The starting design is a 64-residue helical minibinder against an HTH hxlR-type domain-containing protein from Hymenobacter.

Target sequence: MENPIDVLVQLIKGKHKADILMYLNPAPRRFSDVRRHLGEAVSERILTKQLRELEAAGLVQRQVFAEVPPRVEYSLTAYGYTLCPVLKQMWYWGHAYRKQKKQALTGVYQSPTGQMEPKLTSV

Starting binder sequence: SMIKRALRQDLVQNKRIYEAKKEDLLEEKAESGGKDDAEIDRKLAELDREYAKTDRGIKAALAQ

Here is the predicted structure of the unmutated complex.
Amino acid sequence: MENPIDVLVQLIKGKHKADILMYLNPAPRRFSDVRRHLGEAVSERILTKQLRELEAAGLVQRQVFAEVPPRVEYSLTAYGYTLCPVLKQMWYWGHAYRKQKKQALTGVYQSPTGQMEPKLTSV
Amino acid sequence: SMIKRALRQDLVQNKRIYEAKKEDLLEEKAESGGKDDAEIDRKLAELDREYAKTDRGIKAALAQ
Repeated sequence: MENPIDVLVQLIKGKHKADILMYLNPAPRRFSDVRRHLGEAVSERILTKQLRELEAAGLVQRQVFAEVPPRVEYSLTAYGYTLCPVLKQMWYWGHAYRKQKKQALTGVYQSPTGQMEPKLTSV
Repeated sequence: SMIKRALRQDLVQNKRIYEAKKEDLLEEKAESGGKDDAEIDRKLAELDREYAKTDRGIKAALAQ
């Protein structure tokens, strides 16, 4: 591994994994609850694959309750739980970035040719 | 203590995300001039319900 950030990117890469992880915090959810949260456009096959990959990565655990028909619940592992605050910070940063970029494109701040635009400062 | 520290951070971040999403919907409502009020109000109500449920769950986990 060249960069620890790349490890994180690979663990959550894909359209739904970060959203699934945040939704499983802090309570177990049934498959149908997760699917409903993600929206009807997400197929059962795709969701099953995403959950299997998260389970294999050690971030999600699956529990089967022996009833008729069987009930399956998904929850975060202890390790998976520690990732959620990081994902939420990433969400917030991305939201703020998009909002800043949208304001620049819609003419709320019009810059003459050649002028430097204000930038977000790192602290 | 690592898990409790993560739960406390989670409360803070969850509230920030809720407030950002709510602000986005309120801005959308103002920009629509009333055309989409019913749908936006449904989204606001759903957002409030999900926030309350998640916030309650995190607080319950902290109490354990």

The binder's first helix lies along a helical stretch of the target from Tyr81 to Lys99, where aromatic side chains mix with lysines. Its second helix passes a target loop carrying Pro26 and Arg29. All structures and binding effects here are computed, and none has been checked by experiment. Each candidate is made from the best design so far, called the parent, and is compared with it.

The first candidate is L7K/D10R/I17T, all in the first helix. In the parent, Leu7 rests on the target's Tyr81, and Ile17 on its Lys88 and Trp91. Binder Asp10 forms a hydrogen bond with target Asn25 and a salt bridge with Lys88. With these mutations present, the binder's hold on the target is predicted to loosen greatly. No reliable bound arrangement emerges, and the parent stays. Arginine plausibly turns the attraction to Lys88 into repulsion, although the loss of two hydrophobic side chains may also contribute.

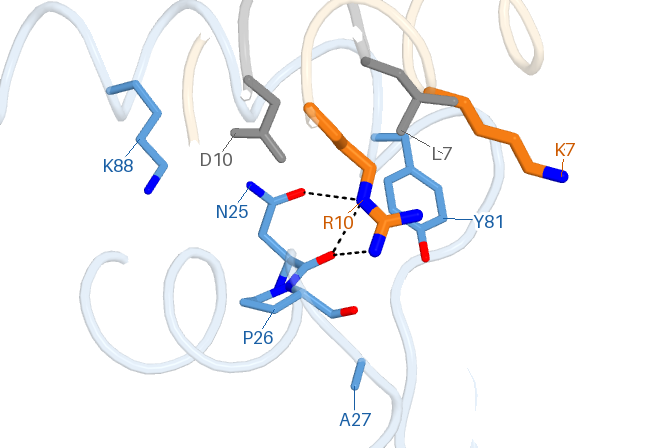
D10R and L7K, with old side chains in gray and new ones in orange, are shown beside target Asn25, Tyr81 and Lys88 in blue. Dashes in these pictures mark polar contacts in a single prediction; some don't hold up in repeat predictions, and the text doesn't count them.

I17M/K53E changes binder Ile17, against the target's Lys88 and Trp91, and Lys53, which sits on the second helix near the target's positively charged Arg29. For this binder, the pair is predicted to help binding, and it becomes the parent. Glu53 forms a salt bridge with Arg29, while Met17 keeps the same partners. Binder Gln13, Asn14 and Ala20 add contacts with target Pro85, Lys88 and Tyr92, respectively. Replacing repulsion with attraction is a likely reason, but the methionine's share cannot be separated.

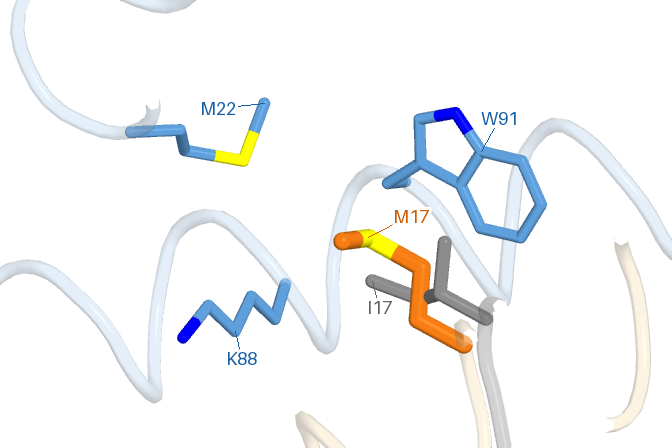
I17M is shown with target Met22, Lys88 and Trp91.

D24N alters a first-helix aspartate that leans on and hydrogen bonds to target His95 and pairs with the charge of target Lys99. Once it is introduced, the modelled interaction weakens, so the mutation is dropped. Asn24 keeps the hydrogen bond but loses the salt bridge and the packing, and binder Thr54 comes away from target Pro26. Because the two side chains are similar in size, the charge probably matters.

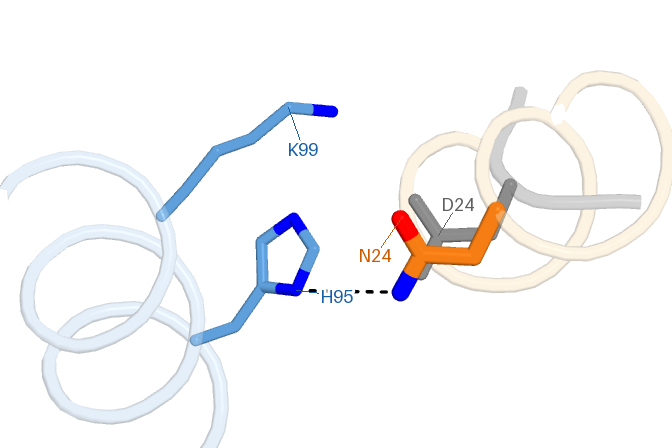
D24N is shown with target His95 and Lys99.

E27F, a helical turn further on, replaces the binder's other salt-bridge partner for target Lys99. The mutation largely spares predicted affinity for the target, and the parent is retained. Phe27 makes no lasting contact. The glutamate's bridge therefore seems dispensable, perhaps because binder Asp24 already serves the same lysine.

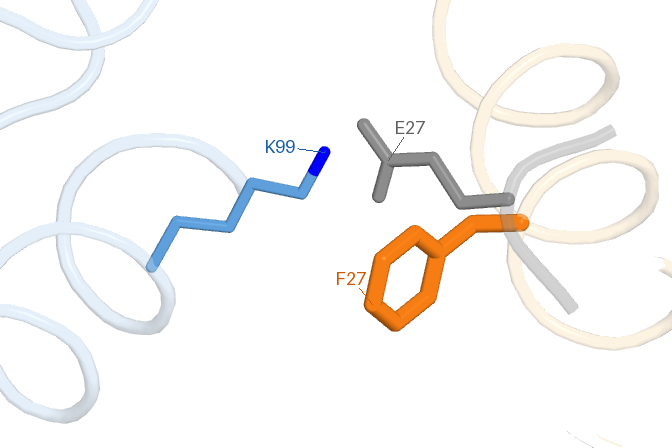
E27F is shown with target Lys99.

D10I/K21A/E53Y changes three charged binder residues. Asp10 engages the target's Asn25, Cys84, Pro85 and Lys88, Lys21 lies against its Trp91, and Glu53 pairs with its Arg29. The likely effect is that binding gets much weaker. The candidate cannot be placed on the target with confidence and is set aside. Removing two salt-bridging acids could explain this, though no single mutation can be blamed.

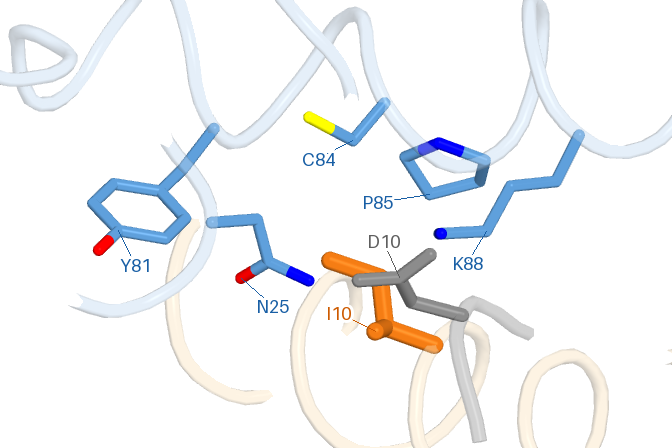
D10I is shown with target Asn25, Cys84, Pro85 and Lys88.

I3L/A6E/E23K alters binder Ile3, which grazes target Ala78 and Thr82, binder Ala6, which sits on Thr82, and binder Glu23, which has no regular partner. Provided all three are present, the binder's hold is expected to loosen, and the parent stays. Leu3 reaches target Tyr81, Glu6 remains on Thr82, and Lys23 brushes the target's Gln110, Gly114 and Met116. Binder Gln13 loses touch with target Pro85, but these contacts reveal no clear cause.

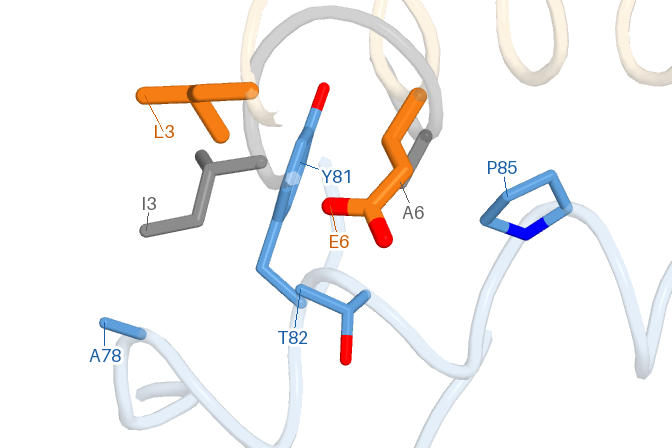
A6E and I3L are shown with target Ala78, Tyr81, Thr82 and Pro85.

A61R lengthens a second-helix residue that makes no consistent contact with the target. For this binder, the mutation helps computed binding and is carried forward. Arg61 lies against target Tyr81 and hydrogen bonds to it. Arginine appears to span a gap that alanine cannot, offering both a surface for the ring and a polar tip.

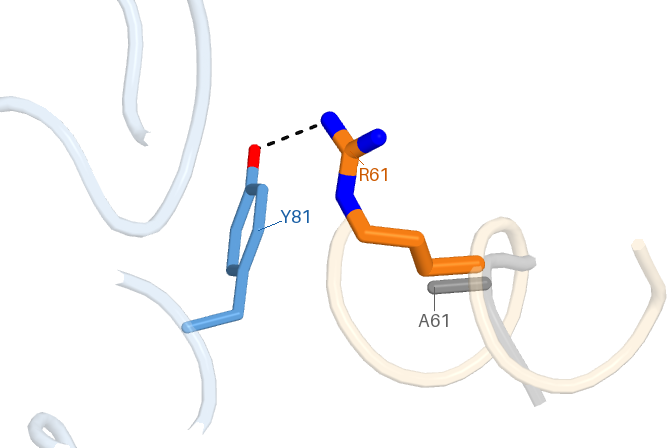
A61R is shown with target Tyr81.

M17D puts an acid where the binder's methionine meets target Lys88 and Trp91. Once it is introduced, the interaction is predicted to weaken, and Met17 is kept. Asp17 touches both residues but forms no salt bridge with the lysine. Binder Asn14 loses its hydrogen bond to Lys88, and binder Gln13 its contact with target Pro85. The tryptophan ring and the lysine's hydrocarbon stem probably prefer a nonpolar neighbour to a carboxylate that must shed water.

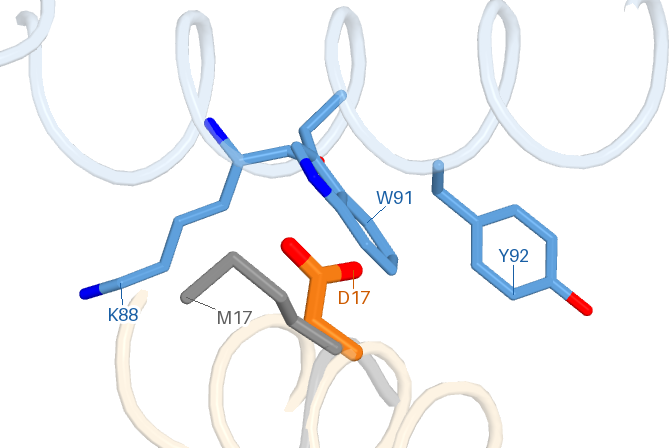
M17D is shown with target Lys88, Trp91 and Tyr92.

R61S shortens the binder side chain that rests on and hydrogen bonds to target Tyr81. The mutation compromises predicted affinity and is not adopted. Ser61 has no stable contact with the target. Serine can form hydrogen bonds, but like alanine it seems too short to reach from here.

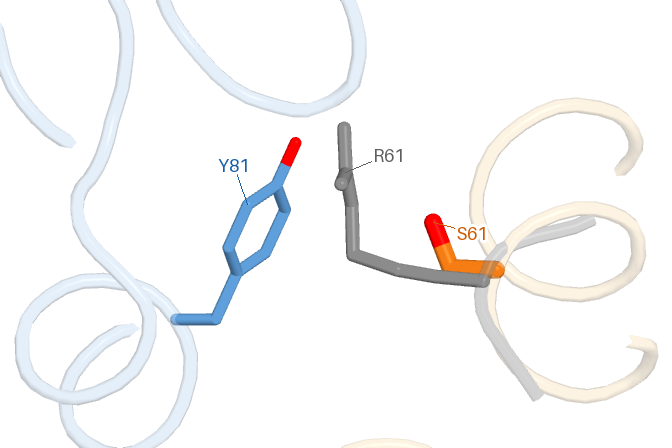
R61S is shown with target Tyr81.

R61L replaces the same arginine, with its polar and nonpolar contacts to target Tyr81, by a purely hydrophobic side chain. The expected effect is that binding gets weaker, so Arg61 stays. Leu61 touches the target's Tyr81 and Pro26 without a hydrogen bond. Binder Met2 gains contact with target Thr82, while binder Asp10 and Glu53 slip off target Cys84 and Pro26, respectively. Taken with alanine and serine, this suggests that the position benefits from reach and hydrogen bonding together.

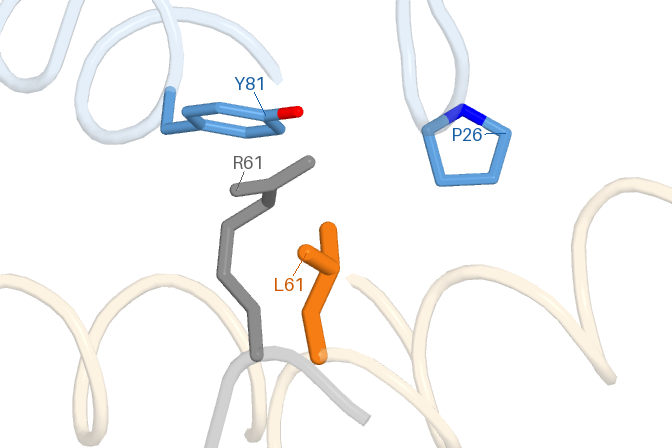
R61L is shown with target Pro26 and Tyr81.

A6V/N14Q/R16M runs along the first helix, where Ala6 meets target Thr82, Asn14 touches and hydrogen bonds to target Lys88, and Arg16 lies on target Tyr92. With this set present, the binder's modelled hold loosens, and the parent is unchanged. All three replacements keep those contacts, and Val6 adds target Pro85. Binder Asp10, however, no longer nestles against target Cys84 and Lys88. Added bulk on either side of it may disturb its seating, though the mutations are not tested separately.

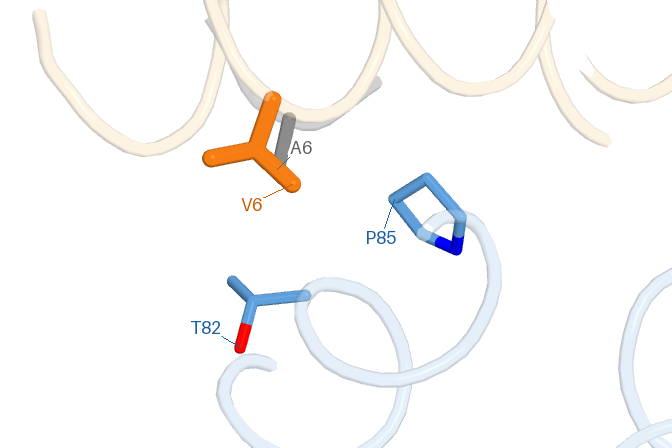
A6V is shown with target Thr82 and Pro85.

D24Y puts an aromatic ring in place of the binder aspartate that engages target His95 and Lys99. For this binder, the mutation is predicted to hinder binding, and it is discarded. Tyr24 rests against His95 with neither the hydrogen bond nor the salt bridge, and binder Asp10 loses its packing against target Lys88. As with asparagine, retaining some contact with the histidine apparently does not make up for the missing charge.

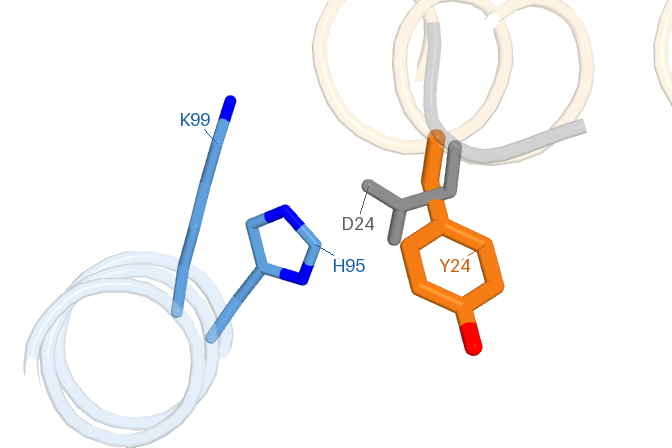
D24Y is shown with target His95 and Lys99.

I3L/Q13M/M17V alters three first-helix residues. Ile3 touches the target's Ala78, Gln13 its Pro85, Lys88 and Gln89, and Met17 its Lys88 and Trp91. Once these mutations are introduced, the computed interaction strengthens, and the candidate becomes the parent. Met13 keeps Lys88 and Gln89 and trades Pro85 for target Tyr92. Val17 retains both partners, while Leu3 only skims the target's Ala78, Tyr81 and Thr82. Target Lys88 loses its packing with binder Asp10 and its hydrogen bond with binder Asn14. A better nonpolar fit around the aromatic rings may outweigh those losses, but the credit belongs to the set.

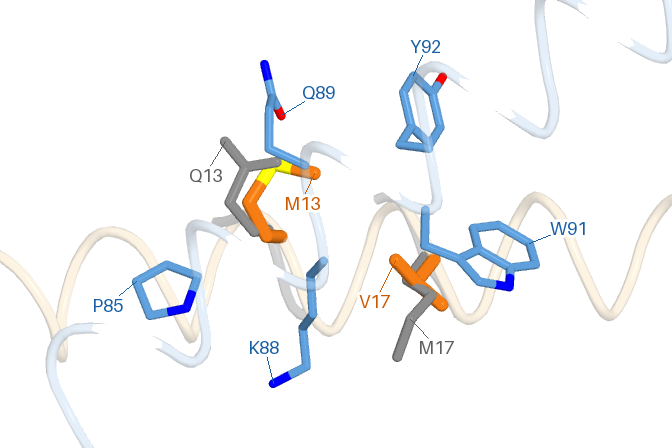
Q13M and M17V are shown with target Pro85, Lys88, Gln89, Trp91 and Tyr92.

D24N/E53M neutralizes two binder acids: Asp24, at the target's His95 and Lys99, and Glu53, at its Pro26 and Arg29. The double mutation compromises modelled affinity, and both acids are retained. Asn24 makes only glancing contact with its partners, and Met53 keeps Pro26 but cannot pair with Arg29. Although binder Asp10 settles back against target Lys88, the lost salt bridges probably cost more. D24N alone is unfavorable in an earlier parent, so the part played by E53M is uncertain.

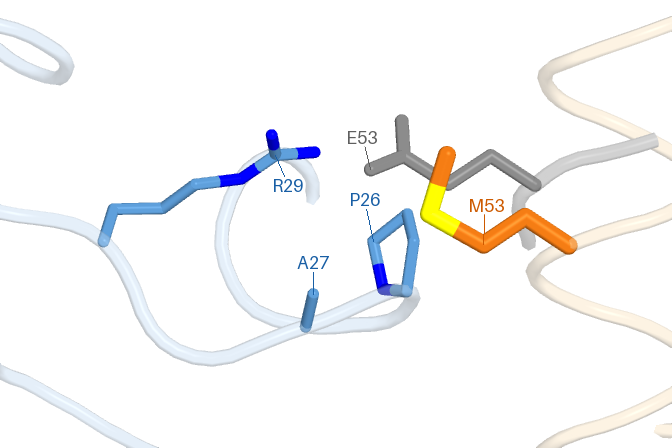
E53M is shown with target Pro26, Ala27 and Arg29.

A6Q/D24Y/R61Y involves both binder helices. Ala6 sits on the target's Thr82, Asp24 bonds to its His95 and Lys99, and Arg61 engages its Tyr81. The predicted effect is that binding gets far weaker, and the parent stands. No dependable bound structure is available to show new contacts. The setback exceeds that of D24Y alone in the previous parent, which suggests that one or both of the other mutations add to the cost.

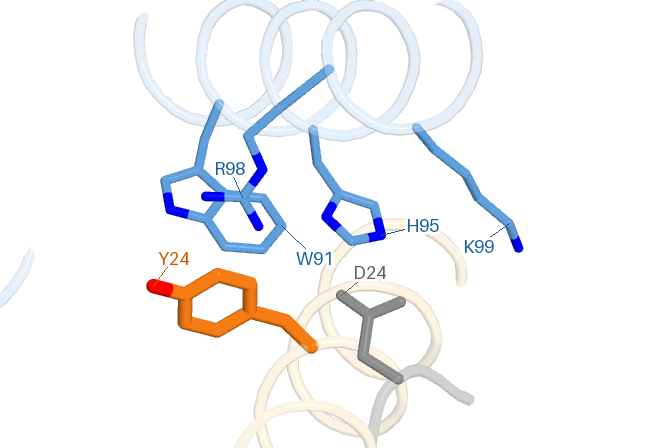
D24Y is shown with target Trp91, His95, Arg98 and Lys99.

D10E/R16V lengthens the binder acid that contacts target Asn25, Cys84, Pro85 and Lys88, and shortens the arginine lying on target Tyr92. Provided both mutations are present, the binder's hold is expected to loosen sharply, so neither is kept. Yet Glu10 preserves the hydrogen bond and salt bridge and adds packing against Lys88, and Val16 still touches Tyr92. The contacts do not explain the result. Strain from the longer acid and valine's poor helix-forming tendency are both possibilities.

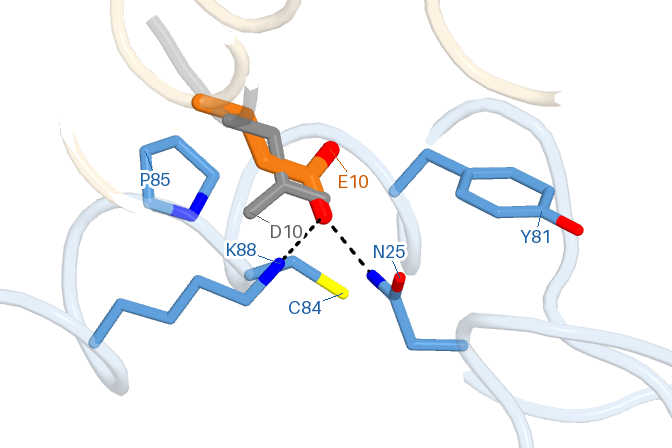
D10E is shown with target Asn25, Cys84, Pro85 and Lys88.

The best design overall carries I3L/Q13M/I17V/K53E/A61R relative to the start, and it is predicted to bind far better, with a confidently modelled interface.

Final binder sequence: SMLKRALRQDLVMNKRVYEAKKEDLLEEKAESGGKDDAEIDRKLAELDREYAETDRGIKARLAQ

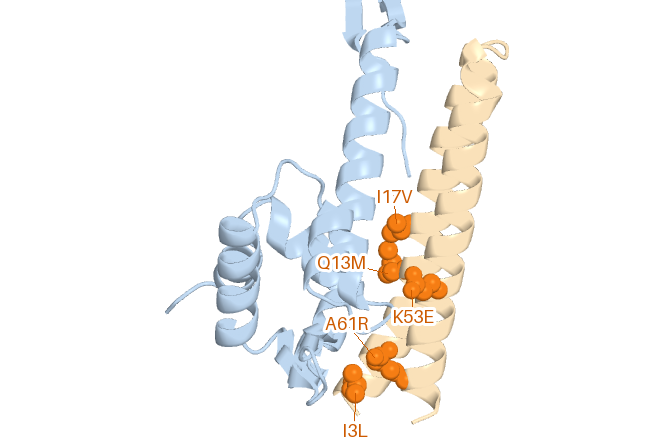
The final complex is shown with the target in pale blue, the binder in pale orange and the side chains that differ from the start as orange spheres.

The predictions favor a binder that meets this target's positive charges with acids and covers its aromatic patch with nonpolar side chains. On the first helix, that means Asp10 facing target Asn25 and Lys88, and Asp24 facing target His95 and Lys99. Single mutations support Asp24. Every candidate that replaces Asp10 fares far worse, even with glutamate, though each carries other mutations too. Between these acids, the favored designs place methionine at binder position 13 and valine or methionine at 17, against the surface formed by target Lys88, Trp91 and Tyr92. Binder Arg16, Ala20 and Lys21 complete the cover over the rings.

On the second helix, the predictions favor Arg61, long enough to touch and hydrogen bond to target Tyr81, and, with less direct evidence, Glu53 opposite target Arg29. Binder position 27 tolerates losing its salt bridge, whereas no candidate that enlarges binder Ala6 improves on its parent. The changes to avoid are neutralizing Asp24, putting an acid at position 17, giving position 61 a short or purely nonpolar side chain and, most likely, disturbing Asp10.